# Substitutions in a minibinder against an Acinetobacter DUF7167 protein

The target was a DUF7167 domain-containing protein from an unclassified Acinetobacter, possibly represented here by a single domain.

Target sequence: MTNFNDLKIKLSLSIGYASAKRTDEHSLSDYFEEDEWLSLSETERAKALDEIADEWSYNYIDIGVSLTGGEHV

Starting binder sequence: SLKPRPGENLLFTAYIRARDPGRTFEAWFRVRVRPDGKVEIEPVGVRVNSSNVSASELERMLRRAAYRVRREVEKLLQ

Modelled complex:
């Protein structure tokens, strides 16, 4: 039986690396109570984990836009 | 908000940059958002500070960067 407090989120980011990755590991219990997590569907869990990974990645990358002005018909 | 006008493309430049102090990777993309919301992305520049990066490695780095930029642009459109 897996204890909820032992569950881990594994994170990785390859942007800016030729062949390496930046990695990290967080406890799932840092983001969810157990009953909250159990109430999520598989799709909702995947989305939540993706959002956690994206927020973590912003510590290591900048992304932005620069408008050139025009829309075209 | 970042939205095309009806019947028109929206054109802009997007960039992605690694924040590591000792590593330079920046990439620029021309982005076209079609009237139907489809996003087209073309790399237009890259800067790396290492002569150790092969052409094939650079191509892989650009593909990963383009994929991430697409995801970020698509978020801005929603």
């Amino acid at each position: 039986m897996t204890n909820f407090n032992d569950l881990k989120i594994k994170l990785s980011l390859s942007i800016g690396y030729a062949s390496a990755k930046r990695t990290d590991e967080h406890s799932l219990s840092d983001y969810f109570e157990e009953d909250e997590w159990l109430s999520l569907s598989e799709t909702e869990r995947a989305k939540a984990l993706d959002e956690i990974a994206d927020e973590w990645s912003y510590n290591y990358i900048d992304i932005g836009v620069s408008l050139t002005g025009g829309e075209h018909v | 908000s970042l939205k095309p006008r009806p019947g028109e493309n929206l054109l802009f430049t997007a960039y992605i940059r690694a924040r590591d102090p000792g590593r330079t990777f920046e990439a620029w993309f021309r982005v076209r958002v079609r009237p139907d919301g489809k996003v087209e992305i073309e790399p237009v520049g890259v800067r790396v500070n290492s002569s150790n990066v092969s052409a094939s490695e650079l191509e892989r780095m650009l593909r990963r960067a383009a994929y991430r930029v697409r995801r970020e642009v698509e978020k801005l459109l929603q």

Nothing was measured in the laboratory: every structure and every effect on binding below is a computed prediction.

Round 1. The Y15D variant's predicted affinity was far lower than that of the starting design, which served as the first reference. Binder Y15, in the first strand, had rested against target I63 and G64 and paired its backbone with G64. With aspartate there, the binder could not be placed reliably on the target. Aspartate is a poor strand former and would put a negative charge near target D62, so it may have disrupted the pairing. The substitution was dropped.

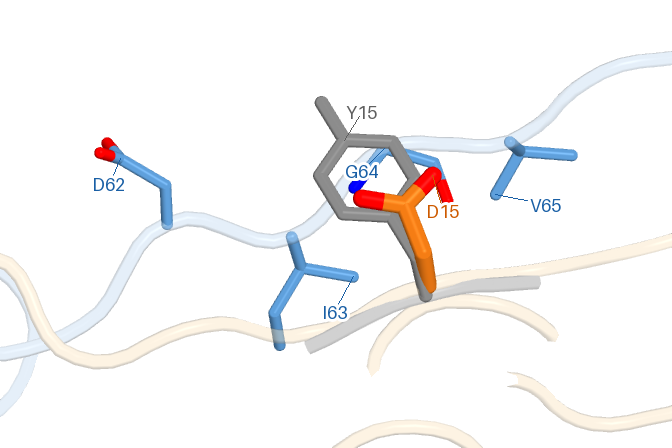
Y15D beside target D62, I63, G64 and V65, with the old side chain in gray, the new one in orange and the target's residues in blue. Dashes in these pictures mark polar contacts in a single prediction; the description keeps to bonds found in a majority of the models.

Round 2. R23G and V48I together were predicted to come out ahead of the reference. Binder R23, in a loop, had leaned on target Y17, which glycine only grazed. In the third strand, V48 had made no consistent contact, whereas the longer isoleucine reached Y17. Binder A18 also met target I15, and binder D20 moved its hydrogen bond from target Y17 to S19. A hydrophobic neighbor may suit the tyrosine ring better than a flexible arginine, though neither substitution was tried alone. Both were carried into the new reference.

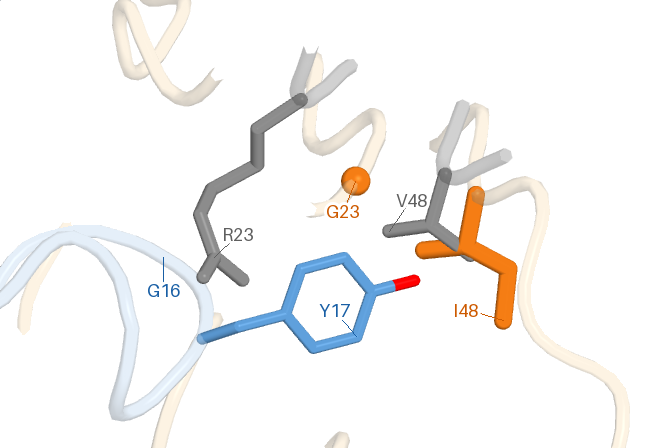
R23G and V48I beside target G16 and Y17.

Round 3. After R19Y, the modelled binder held the target far more loosely than the reference did. Binder R19, in the loop following the first strand, had lain along target N59 to D62 and formed a salt bridge with D62. Tyrosine preserved the backbone pairing with target Y60 and much of the packing, but offered D62 only a neutral hydrogen bond. This acidic spot probably favors a positive partner, and arginine stayed.

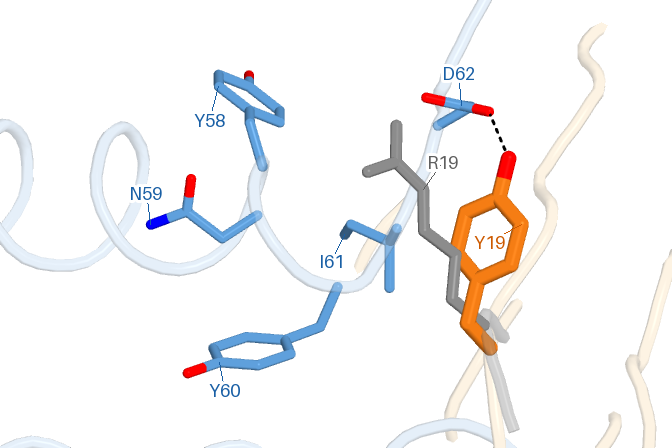
R19Y beside target Y58, N59, Y60, I61 and D62.

Round 4. In this binder, T13S boosted predicted binding. Both residues made the same backbone pairing with target S66 from the first strand. The differences lay farther along: binder G7 and N9 gained backbone hydrogen bonds with target V73 and E71, respectively, and binder E8 settled against E71. Removing a methyl group may have let the strands pair over a longer stretch, although the local contacts did not show how. T13S became part of the reference.

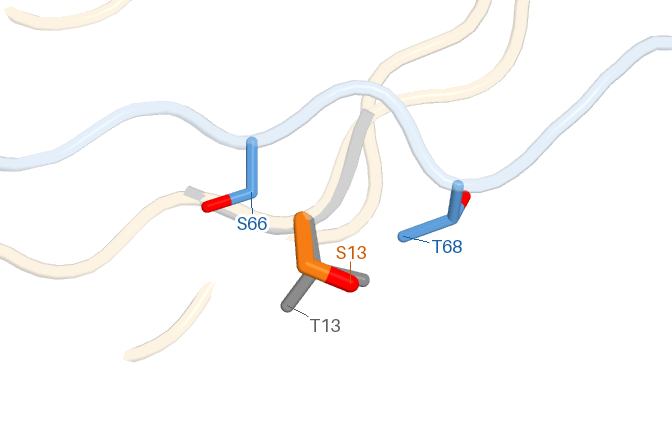
T13S beside target S66 and T68.

Round 5. For N49L, the prediction was much weaker binding than the reference. Binder N49, in a loop, had hydrogen-bonded to target Y17 through its backbone, and the leucine variant yielded no trustworthy arrangement of the complex. Leucine has the same backbone groups, so the cause was probably indirect. Asparagine readily adopts turn shapes that leucine disfavors, and it may have held the loop in position. N49 was retained.

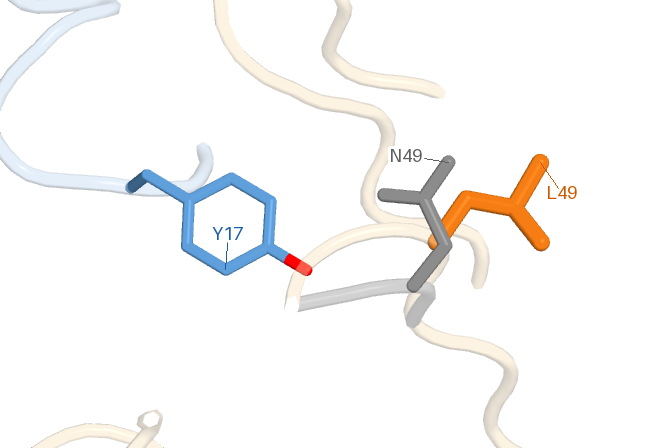
N49L beside target Y17, with the variant laid onto the earlier design's pose.

Round 6. The variant carrying F25A and A65D had a far lower computed affinity than the reference. Binder F25, in the second strand, had covered target I15, G16 and Y17, while alanine merely brushed target A20. In the binder's helix, A65 had skimmed target I15, and aspartate pressed against it. The backbones of binder T24 and N49 also lost their bonds to Y17. Removing an aromatic cover and putting a charge against a hydrophobic residue could each have been costly. Neither substitution was kept.

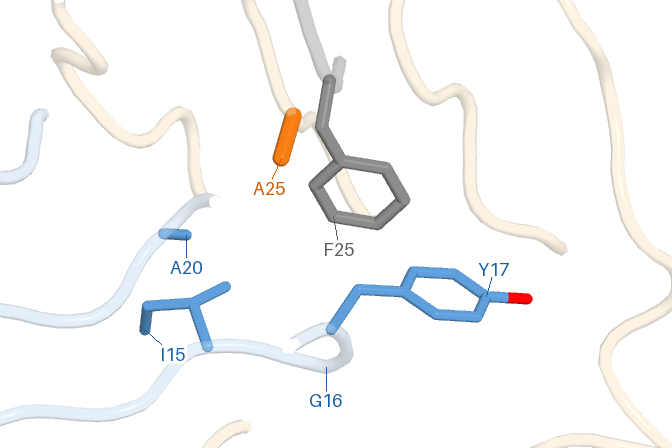
F25A beside target I15, G16, Y17 and A20.

Round 7. R17K with Q78L was expected to finish level with the reference. Binder R17, in the first strand, had met target D62 through backbone pairing, packing and a salt bridge. Lysine kept only the backbone pairing, though it remained positively charged. At the binder's C-terminus, glutamine and leucine alike made only glancing contact with target K47. This particular salt bridge therefore seemed dispensable, at least in this combination. The reference was unchanged.

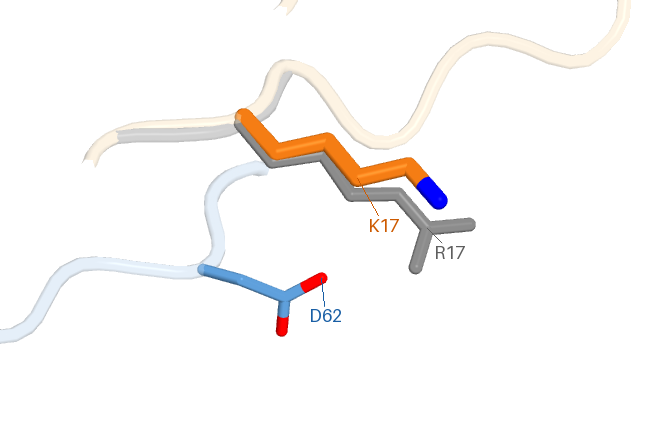
R17K beside target D62.

Round 8. With A18I, the binder's predicted grip was much looser than the reference's. Position 18, late in the first strand, touched target I15 with either side chain, but its neighbors rearranged. Binder I16 lost target I15, binder D20 left target S19 for the backbone of Y17, and binder P21 met target A20 and R22. The space probably suited a small residue, with the branched isoleucine pushing the adjoining loop aside. Alanine remained.

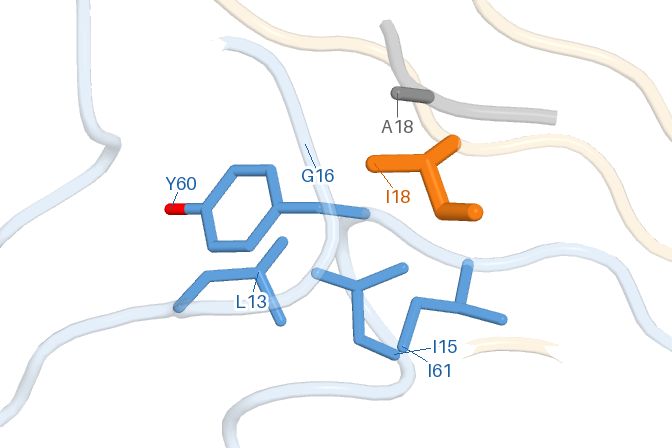
A18I beside target L13, I15, G16, Y60 and I61.

Round 9. N9Q left computed binding essentially unaltered. Like asparagine, glutamine at this early position in the first strand made backbone and side-chain hydrogen bonds with target E71, and it also reached target V73. Meanwhile, binder L11 lost its packing against target G70 and E71, and binder R32 lost its salt bridge to E71. Either amide apparently served, and the reference kept N9.

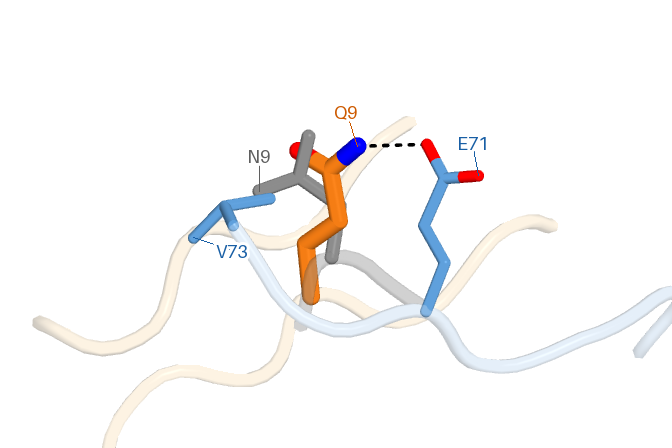
N9Q beside target E71 and V73.

Round 10. For A65L combined with R71K, both in the helix, the predicted result was a large loss of binding relative to the reference. Leucine made no lasting contact with the target, where alanine had just reached target I15. Lysine preserved the salt bridge that arginine had made with target D54. Elsewhere, binder I16 lost target I15 and binder T24 lost its bond to target Y17. Crowding by leucine was a plausible cause, but the substitutions were not separated, and both were discarded.

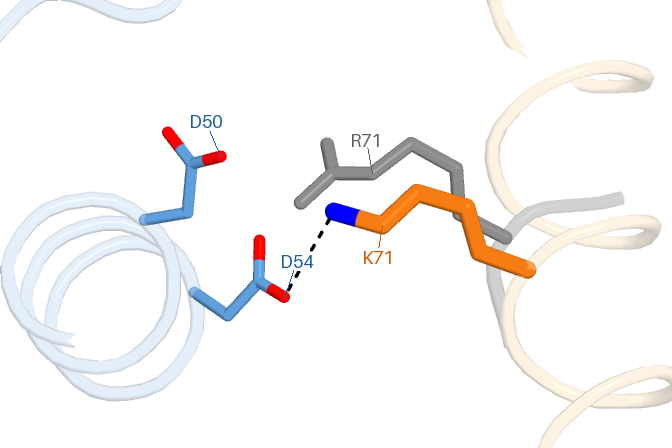
R71K beside target D50 and D54.

Round 11. The L10M variant's modelled affinity was about the same as the reference's. Leucine and methionine each lay against target L67 from the binder's first strand. Both are hydrophobic and similar in size, which probably explains why they were interchangeable here. L10 stayed in place.

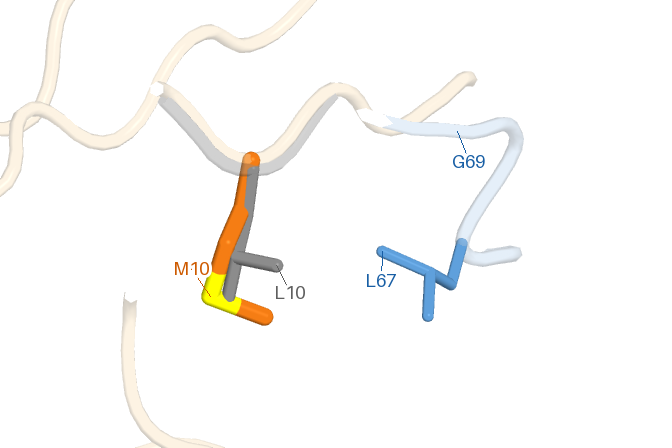
L10M beside target L67 and G69.

Round 12. If tested, S13T with E72M should fall behind the reference, according to the prediction. Threonine kept the backbone pairing with target S66, but the contacts that binder G7, E8 and N9 had gained in round 4 disappeared. In the helix, binder E72 had hydrogen-bonded to target Y58 and touched Y58 and I63. Methionine gave up Y58 and lay against target I63, G64 and V65. Undoing T13S could account for the decline, leaving methionine's own effect uncertain. The pair was set aside.

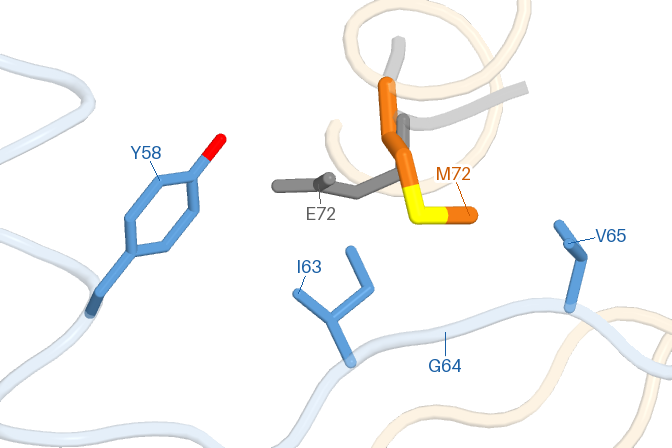
E72M beside target Y58, I63, G64 and V65.

Round 13. Following R17W, the binder was predicted to hold on far less tightly than the reference. Tryptophan kept the backbone pairing and packing with target D62 but could not form the salt bridge. Binder F25 also lost target I15, binder S50 its bond to target Y17, and binder E72 its packing against target Y58. Since lysine had been tolerated without that bridge, the likelier problem was the bulky ring, the missing positive charge, or both. R17 was retained.

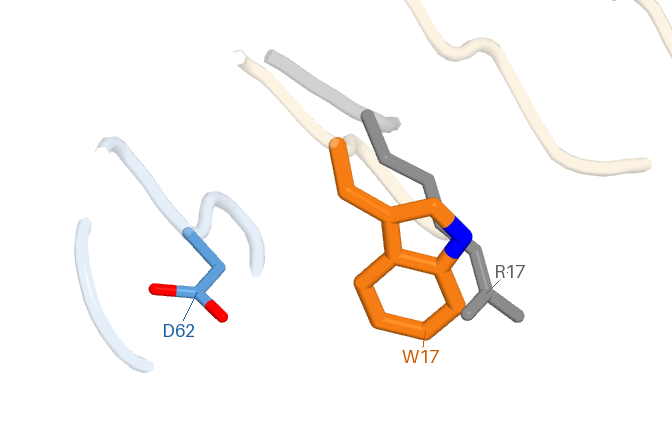
R17W beside target D62.

Round 14. I48L made no appreciable difference to predicted binding. From the third strand, leucine rested against target Y17 as isoleucine had. The ring apparently accepted a hydrophobic neighbor of this size with either branching pattern. The reference kept I48.

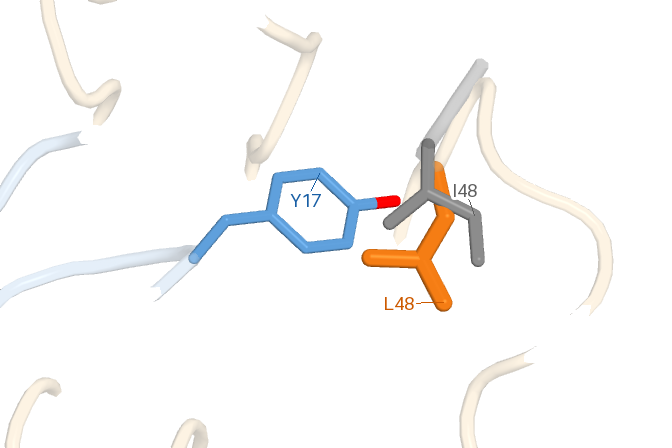
I48L beside target Y17.

Round 15. For I16L, computed binding was judged about equal to the reference. Binder I16, in the first strand, had spanned target I15 and I63, while leucine touched only I63. Binder I48 lost target Y17, and binder R64 lost its bonds to the backbone of target S14 and G16, although binder R68 gained one to the backbone of target D54. Losing the contact between position 16 and target I15 was thus not necessarily costly in itself. The substitution was not adopted.

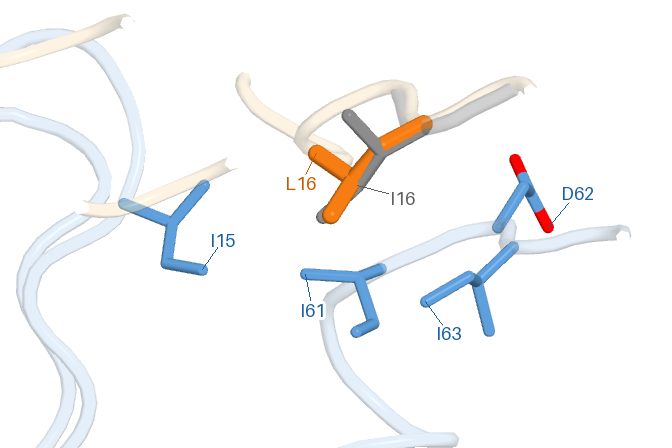
I16L beside target I15, I61, D62 and I63.

Round 16. The L76K variant appeared to match the reference in predicted affinity. Near the end of the helix, both residues touched target V65, while binder P35 lost contact with target V73. Lysine's hydrocarbon stem could probably stand in for leucine, with its charged tip left in water. L76 remained.

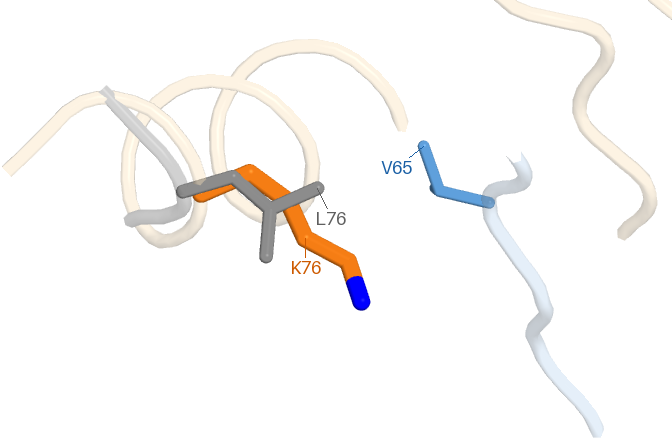
L76K beside target V65.

Round 17. G7L was expected to bind on a par with the reference. In the binder's N-terminal loop, leucine kept glycine's backbone pairing with target V73 and added side-chain contact with it. However, binder P35 lost V73 and binder S50 lost its bond to target Y17. Extra hydrophobic contact at this edge brought no evident net benefit, and glycine stayed.

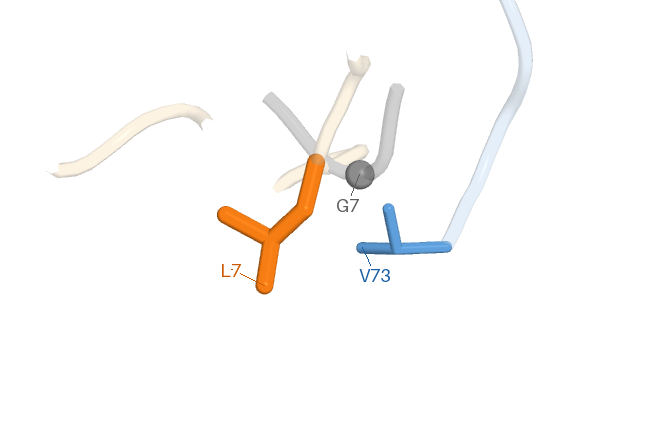
G7L beside target V73.

Round 18. After R17M and A65D, the modelled hold on the target was far weaker than the reference's. Methionine retained only the backbone pairing with target D62, as lysine had, but without a positive charge. Aspartate in the helix again pressed against target I15, while binder I16 and A18 both lost contact with that residue. A65D had now appeared in two strongly weakened variants, making it a suspect, though the neutral methionine could also have contributed. Neither was carried forward.

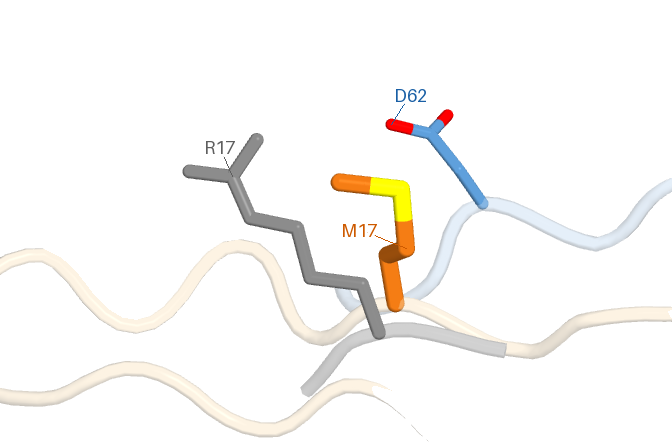
R17M beside target D62.

The best design was the reference established in round 4. It carried T13S, R23G and V48I, and was predicted to bind far better than the starting design, with a confidently modelled interface.

Final binder sequence: SLKPRPGENLLFSAYIRARDPGGTFEAWFRVRVRPDGKVEIEPVGVRINSSNVSASELERMLRRAAYRVRREVEKLLQ

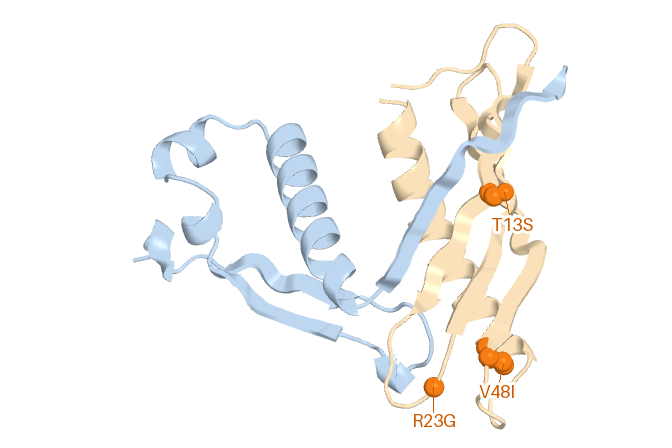
The final complex, with the target in pale blue, the binder in pale orange and the side chains that differ from the start as orange spheres.

The predictions favored a long backbone pairing between binder residues 7 to 19 and target Y60 to V73. Along it, they preferred serine to threonine at binder position 13, tyrosine to aspartate at 15, and alanine to isoleucine at 18. Hydrophobic binder residues at 10, 12 and 16 covered target L67, V65 and I63, and conservative replacements at 10 and 16 were tolerated. Near target D62, the predictions favored arginine at binder position 19 and arginine or lysine at 17, and disfavored the aromatic replacements tried at both.

Around target I15, G16 and Y17, the favored arrangement had binder F25 as an aromatic cover, isoleucine or leucine at 48 alongside glycine at 23, and asparagine at 49. In the helix, binder R71 and K75 supplied positive partners for target D54, and binder E72 hydrogen-bonded to target Y58, though none was changed alone. The predictions also argued for keeping alanine at binder position 65, since every variant with a charged or larger residue there fared much worse, albeit always with a second substitution. The replacements tried at the peripheral binder positions 7, 9, 76 and 78 were tolerated but offered no predicted gain.